# Redesigning a Minibinder Against an Excisionase Family Protein

The target is an excisionase family DNA binding protein from Amycolatopsis: MRIATRAGRPAHYTISQAASMLGVGEPRIHRAIRLGTLRAERRNGRLVIPAPALIKLLGRPMVGGAG

The starting design is an 88-residue helical minibinder: SLAEIEAERAANRWLASALRKHRKVMRKVDKLKSLKDMEKAFNAFLKDVKKDLREAIRKYPLTEDQIALMEGFIDIQDAAFKYRVASQ

This is the structural model for those sequences.
Amino acid sequence: MRIATRAGRPAHYTISQAASMLGVGEPRIHRAIRLGTLRAERRNGRLVIPAPALIKLLGRPMVGGAG
Amino acid sequence: SLAEIEAERAANRWLASALRKHRKVMRKVDKLKSLKDMEKAFNAFLKDVKKDLREAIRKYPLTEDQIALMEGFIDIQDAAFKYRVASQ
Repeated sequence: MRIATRAGRPAHYTISQAASMLGVGEPRIHRAIRLGTLRAERRNGRLVIPAPALIKLLGRPMVGGAG
Repeated sequence: SLAEIEAERAANRWLASALRKHRKVMRKVDKLKSLKDMEKAFNAFLKDVKKDLREAIRKYPLTEDQIALMEGFIDIQDAAFKYRVASQ
């Protein structure tokens, strides 16, 4: 039996939740998964987004770098 | 129910506002030269959206899932900021 988190915060987000959090439509989330820029996992045949994947996507350094 | 619809709309409005504020602060952060100034600006953004979250919780019967998503947004953006500045 898995231990439930106390905060109730999700370790994974649905496609709909991820879209809402990023301010984009669901097709943009699906595209990012297809292109490999956003990691996804399957759970019970459904795609879900782990929280670390969102953190890394949003925290990526800017292209062109130092400037 | 009508209360559930209003709560969902309030959570969506909060998220849209928080996203807009995040875009503003990141444009400012991207022009700043010192980590200290970047952190000050970003911490002000965090304080602001946390205040808005407390007001939304007070005013609407938000579900645990809605609150968890809103709090998750804040945690993810904070962690993403830290990741971003550590990589520079």

The target site centers on nonpolar helical residues (Met21, Leu22, Leu54, Ile55 and Leu58), flanked by loops carrying Arg9, Tyr13 and Arg60. The binder lays helix 3 across it, with support from helix 1.

However plausible, all structures and binding effects here are computed, not measured. Each step mutates the binder and compares the result with the baseline, the best design so far.

## Step 1

Leu19Gln + Ile76Glu is predicted to weaken binding greatly, and is discarded. In the baseline, Leu19 rests on target Met21 and Leu22, and Ile76 on target Tyr13, Met21, Leu54 and Ile55. The variant has no reliable pose, probably because this oily surface cannot compensate polar groups for losing water.

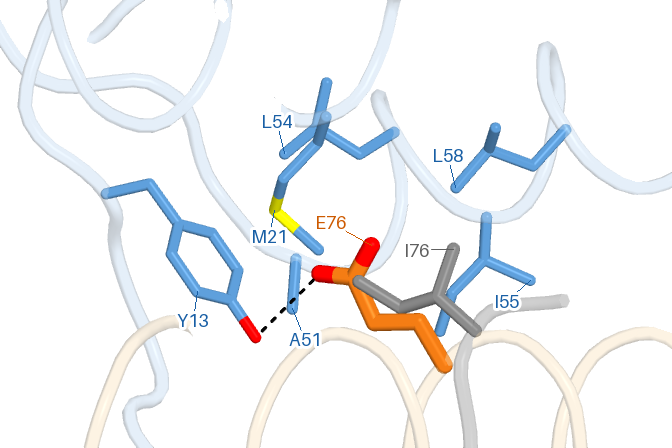
Ile76Glu near target Tyr13, Met21 and Ile55, with the old side chain gray, the new one orange and target residues blue. Throughout, dashed lines are the polar contacts of just the one model drawn; only those that persist from model to model count as bonds in the text.

## Step 2

With Arg54His + Ala80Val + Ser87Asn, predicted affinity is much lower, and the baseline stays. Binder Arg54 has no steady contact and Ser87 only grazes target Pro61, but Ala80 sits against target Ile55 and Leu58. No dependable pose emerges; branched valine may crowd that spot.

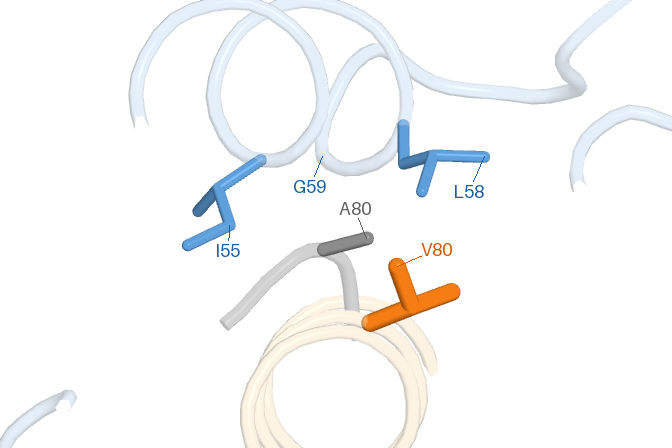
Ala80Val beside target Ile55, Leu58 and Gly59.

## Step 3

Asn12Gln + Leu69Phe is predicted to strengthen binding and becomes the baseline. Neither residue at binder position 12 holds a contact. Phe69 meets the same target residues as leucine (Tyr13, Gln17 and Met21), and its broad ring may cover them better. Binder Leu19 moves from target Met21 and Leu22 to Gly23.

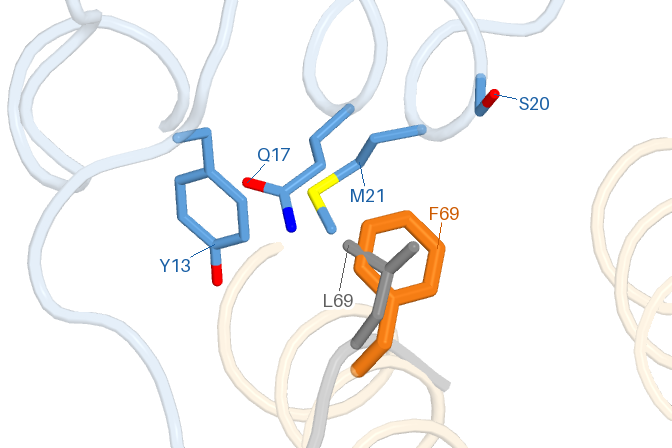
Leu69Phe with target Tyr13, Gln17, Ser20 and Met21.

## Step 4

For His22Phe + Met38Lys + Phe73Met, predicted affinity is higher, so all three carry forward. Phe22 reaches target Leu58, a nonpolar contact that histidine lacked and a plausible source of the gain. Met73 stays on target Met21, and binder position 38 remains outside the interface. Binder Arg23 and Arg84 gain hydrogen bonds to the backbone of target Leu22 and Gly59, respectively, while Ala80 loses target Ile55.

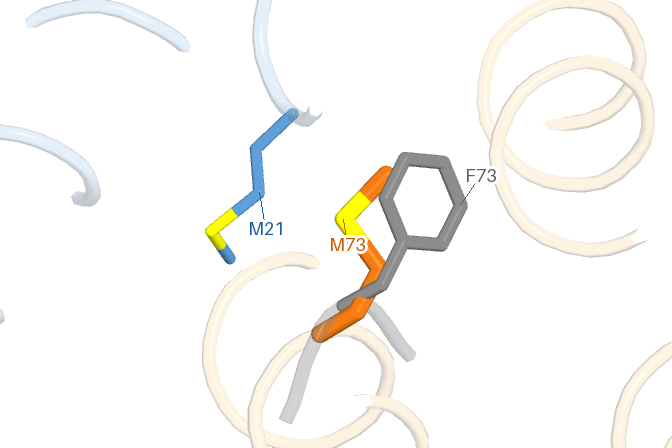
Phe73Met next to target Met21.

## Step 5

Arg23Met + Ile76Phe gives much lower predicted affinity and is dropped. No reliable pose is found. Methionine cannot reproduce arginine's side-chain hydrogen bond to target Leu22, and phenylalanine may be too bulky for Ile76's place among target Tyr13, Met21 and Ile55.

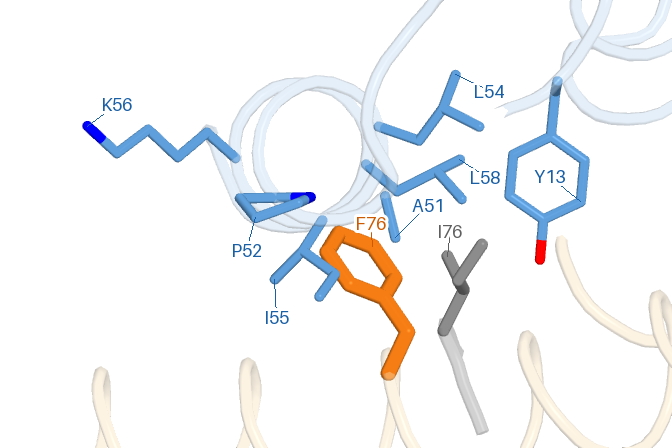
Ile76Phe laid onto the baseline pose, near target Tyr13, Leu54 and Ile55.

## Step 6

Asp65Trp + Ala80Leu + Tyr83Trp is predicted to weaken binding sharply, leaving the baseline in place. Asp65 only brushes target Ala7, whereas Ala80 lies on target Leu58 and Tyr83 along target Lys56, Gly59 and Arg60. Every replacement is larger, so crowding could explain why no clear pose remains.

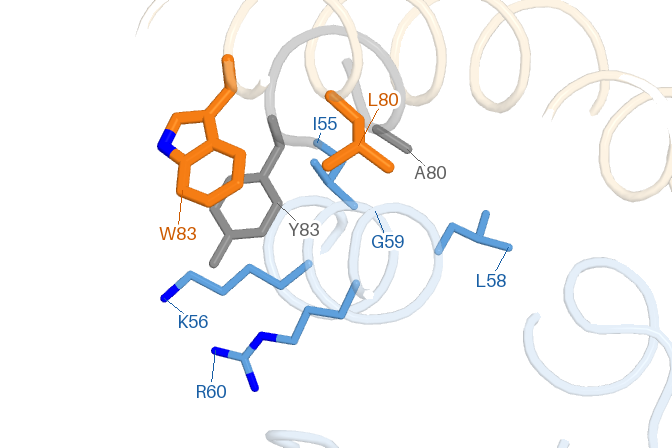
Tyr83Trp and Ala80Leu laid onto the baseline pose, by target Lys56, Leu58 and Gly59.

## Step 7

Gln66Asn + Met73Phe leaves predicted affinity about the same and is not adopted. Binder position 66 has no steady contact, and either side chain at 73 leans on target Met21. This tolerance suggests that Phe73Met contributed little in step 4.

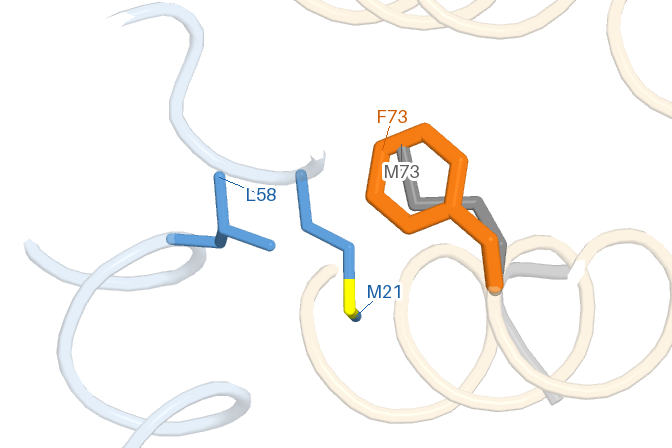
Met73Phe with target Met21 and Leu58.

## Step 8

After Ala79Ile + Ala80Phe, predicted affinity is far lower, and both alanines stay. They face target Ile55 and Leu58, respectively, and the variant cannot be placed with confidence. Small side chains let helices approach closely, so added bulk may hold these apart.

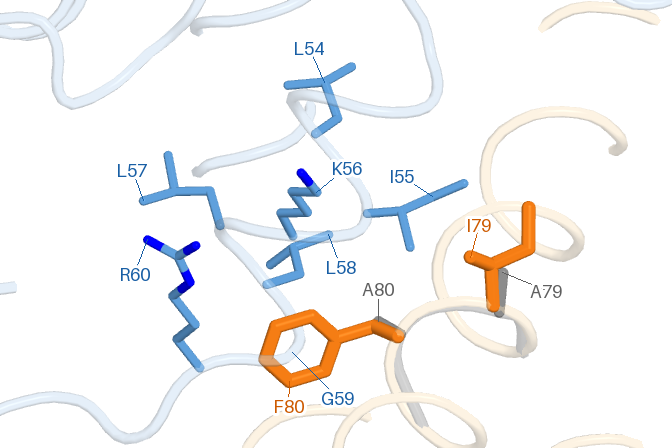
Ala80Phe and Ala79Ile laid onto the baseline pose, near target Ile55 and Leu58.

## Step 9

Arg23Phe + Ala79Val + Ala80Thr is predicted to weaken binding greatly and is set aside. Phe23 trades the hydrogen bond to target Leu22 for contact with target Leu58. Val79 and Thr80 keep the alanines' partners, but binder Tyr83 loses target Lys56 and Gly59. Even modest branching may disturb the fit farther along helix 3.

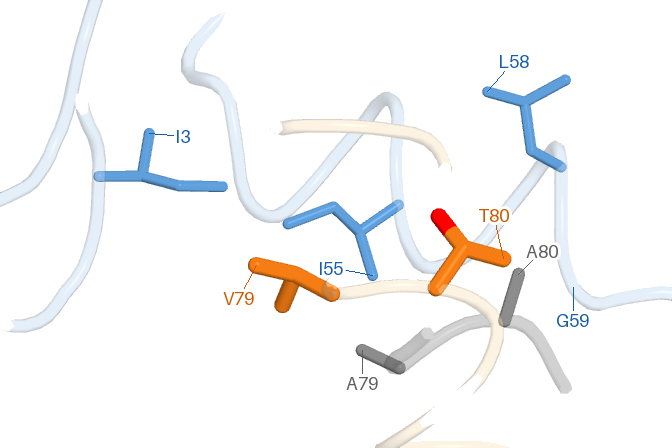
Ala80Thr and Ala79Val against target Ile55, Leu58 and Gly59.

## Step 10

Arg23Phe + Phe69Leu lowers predicted affinity, so the baseline holds. Phe23 meets target Met21, Leu22 and Leu58 but gives up the hydrogen bond, while Leu69 keeps the ring's partners. The pose shifts, breaking the salt bridge from binder Asp75 to target Arg9. The loss is smaller than in step 9, which also contains Phe23, hinting that the alanine mutations hurt there.

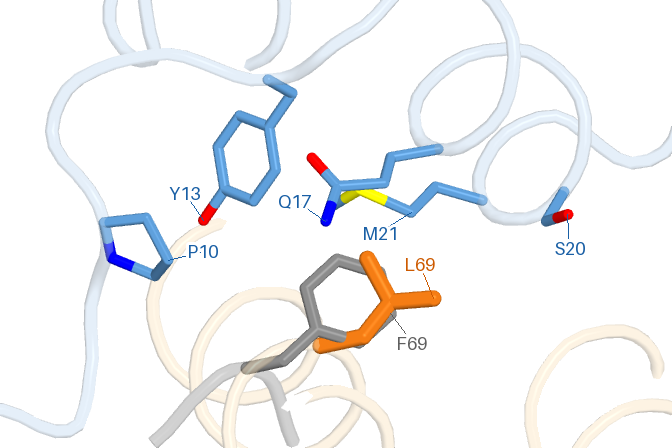
Phe69Leu with target Tyr13, Gln17 and Met21.

## Step 11

With Phe22Leu + Ile76Arg, predicted affinity is much lower, and neither mutation is kept. No trustworthy pose results. Leucine may reach target Leu58 less well than the ring, and arginine would bring a long, charged side chain into the nonpolar center.

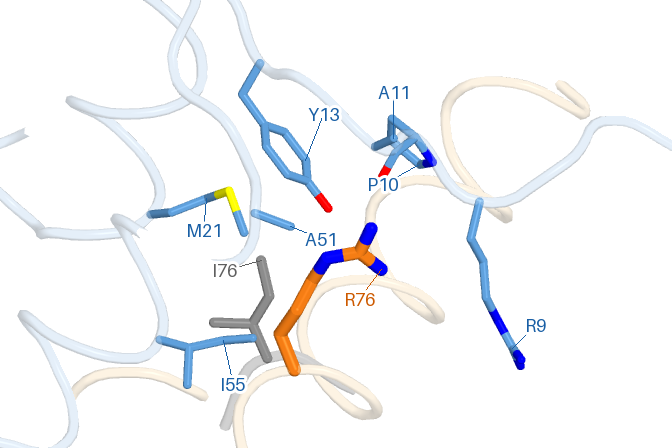
Ile76Arg laid onto the baseline pose, near target Tyr13, Met21 and Ile55.

## Step 12

Gly72Ser + Gln77Leu is predicted to strengthen binding, making it the new baseline. Ser72 rests on target Tyr13, which glycine only grazed, and Leu77 lightly touches target Leu58, where glutamine had no steady contact. Both may fill gaps. As the pose shifts, binder Gln12 gains a hydrogen bond to target Ser20, Phe69 also reaches that serine, and Ile76 exchanges target Leu54 for Ala51.

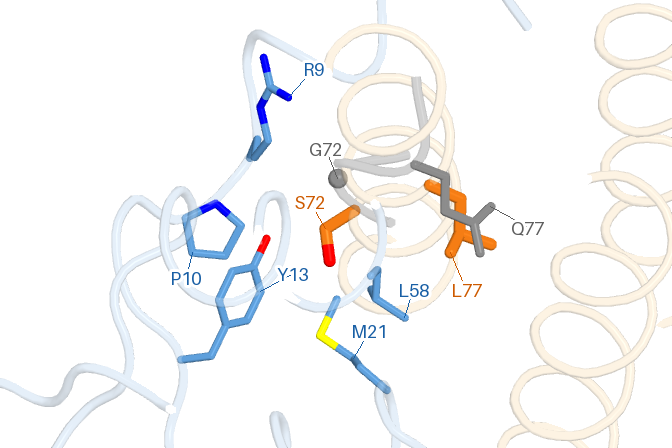
Gly72Ser and Gln77Leu with target Tyr13, Met21 and Leu58.

## Step 13

Glu71Thr + Lys82Gln + Arg84Asp yields far lower predicted affinity and is discarded. Thr71 loses a faint contact with target Met1, and Gln82 removes a positive charge near target Arg6, which should be favorable. The likelier cost is short, acidic Asp84, which abandons arginine's contacts with target Gly59, Arg60 and Pro61, including a hydrogen bond to the Arg60 backbone. The pose also shifts, and binder Gln12 loses target Ser20.

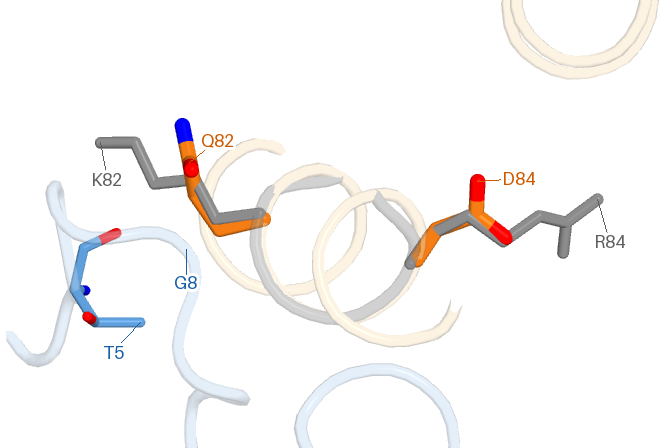
Arg84Asp and Lys82Gln, with the old binder laid onto the new pose and target Thr5 and Gly8 drawn.

## Step 14

Phe69Lys + Ala79Met is predicted to weaken binding substantially; the baseline remains. Lys69 hydrogen-bonds to target Ser20 but surrenders the ring's packing, and binder Ser72 loses target Tyr13. Met79 still meets target Ile55. An exposed hydrogen bond seems a poor substitute for nonpolar coverage, though methionine's bulk may also contribute.

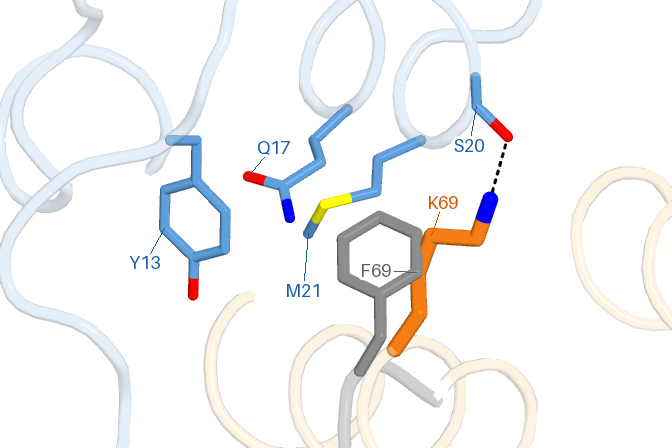
Phe69Lys by target Tyr13, Gln17, Ser20 and Met21.

## Step 15

For Met73Leu + Arg84Glu, predicted affinity is much lower, and the pair is dropped. There is no reliable pose. Leucine preserves the nonpolar character facing target Met21, whereas glutamate cannot donate arginine's hydrogen bond to the target Arg60 backbone, making it the stronger suspect.

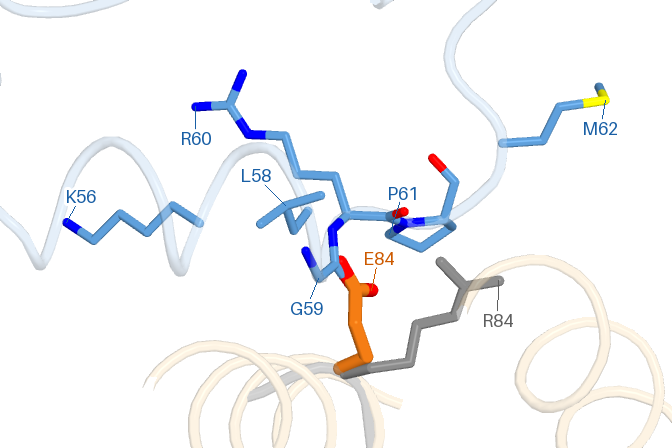
Arg84Glu laid onto the baseline pose, near target Gly59, Arg60 and Pro61.

## Step 16

Met73Leu + Ile76Val is predicted to weaken binding and is not retained. Leu73 stays on target Met21, but the shorter Val76 loses target Ala51 and Ile55, probably underfilling the site. The pose shifts, breaking binder Gln12's hydrogen bond. That Leu73 permits a pose here further implicates Glu84 in step 15.

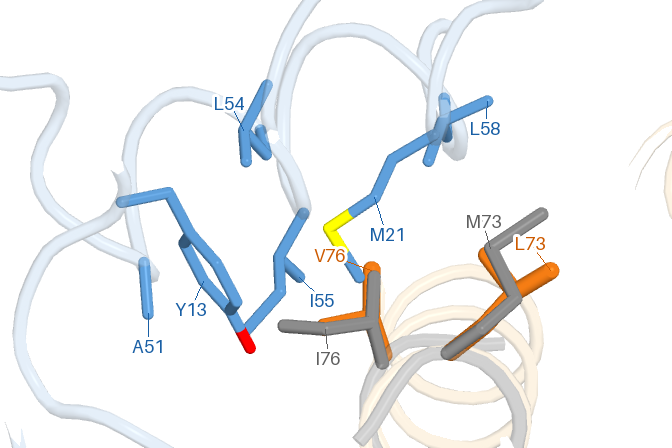
Ile76Val and Met73Leu with target Tyr13, Met21, Ala51 and Ile55.

## Step 17

Ala79Ser + Ala80Arg makes predicted affinity far lower, so the baseline stands. No credible pose is obtained. Serine would put a hydroxyl against target Ile55, and arginine both bulk and charge against target Leu58, poor matches for these hydrocarbon side chains.

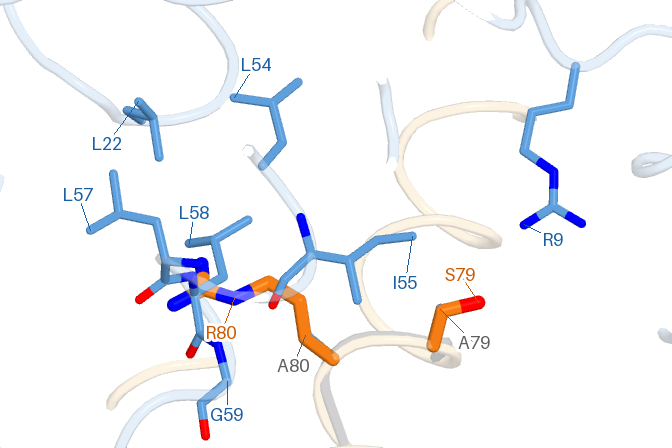
Ala80Arg and Ala79Ser laid onto the baseline pose, by target Ile55 and Leu58.

## Step 18

With Trp14Phe + Lys31Arg, predicted affinity is essentially unchanged, and the baseline is kept. Both are conservative helix 1 mutations without steady target contacts before or after. Binder Asp75 stops touching target Arg9, at no evident cost.

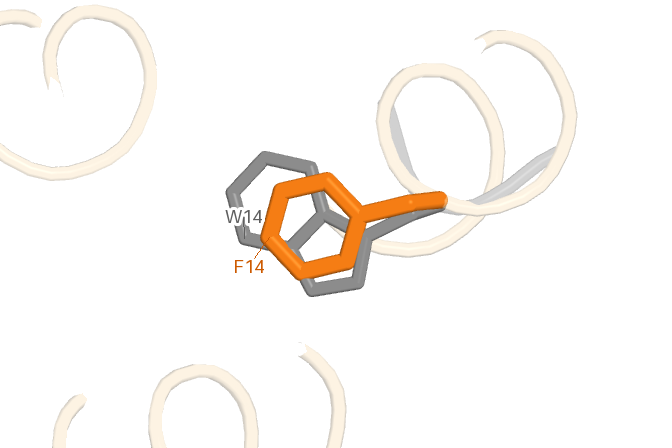
Trp14Phe, with no target residue close enough to be drawn.

## The resulting design

The best design, from step 12, carries Asn12Gln + His22Phe + Met38Lys + Leu69Phe + Gly72Ser + Phe73Met + Gln77Leu. Its interface is modelled with confidence, and its predicted affinity is much higher than at the start.

Its sequence is: SLAEIEAERAAQRWLASALRKFRKVMRKVDKLKSLKDKEKAFNAFLKDVKKDLREAIRKYPLTEDQIAFMESMIDILDAAFKYRVASQ

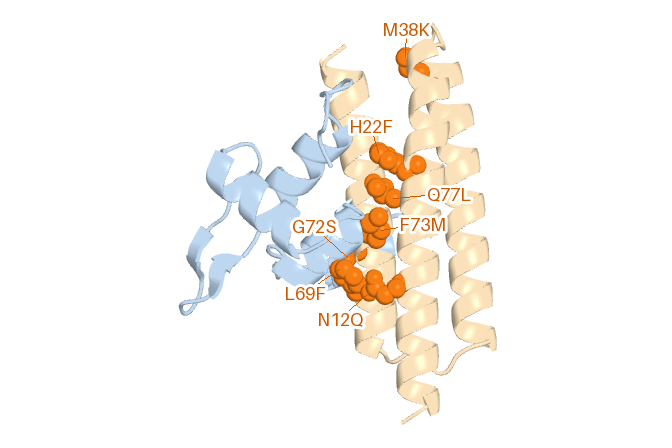
The final complex, with the target pale blue, the binder pale orange and side chains that differ from the start as orange spheres.

## What this target wants

Because mutations come in groups, individual preferences are inferred. The predictions favor a closely fitted nonpolar face on binder helix 3: isoleucine at 76 among target Tyr13, Met21 and Ile55, phenylalanine at 69, methionine or phenylalanine at 73, and alanines at 79 and 80 against target Ile55 and Leu58. Binder Ser72 and Leu77 appear to refine this fit, while Tyr83 extends it and helix 1 adds Leu19 and Phe22.

At the rim, the predictions favor hydrogen-bond donors: binder Arg23 and Arg84 for the target backbone, and Gln12 for target Ser20. They disfavor charge or a different size at binder position 76, anything larger than alanine at 79 or 80, lysine at 69, nonpolar replacements at 23 and acidic residues at 84.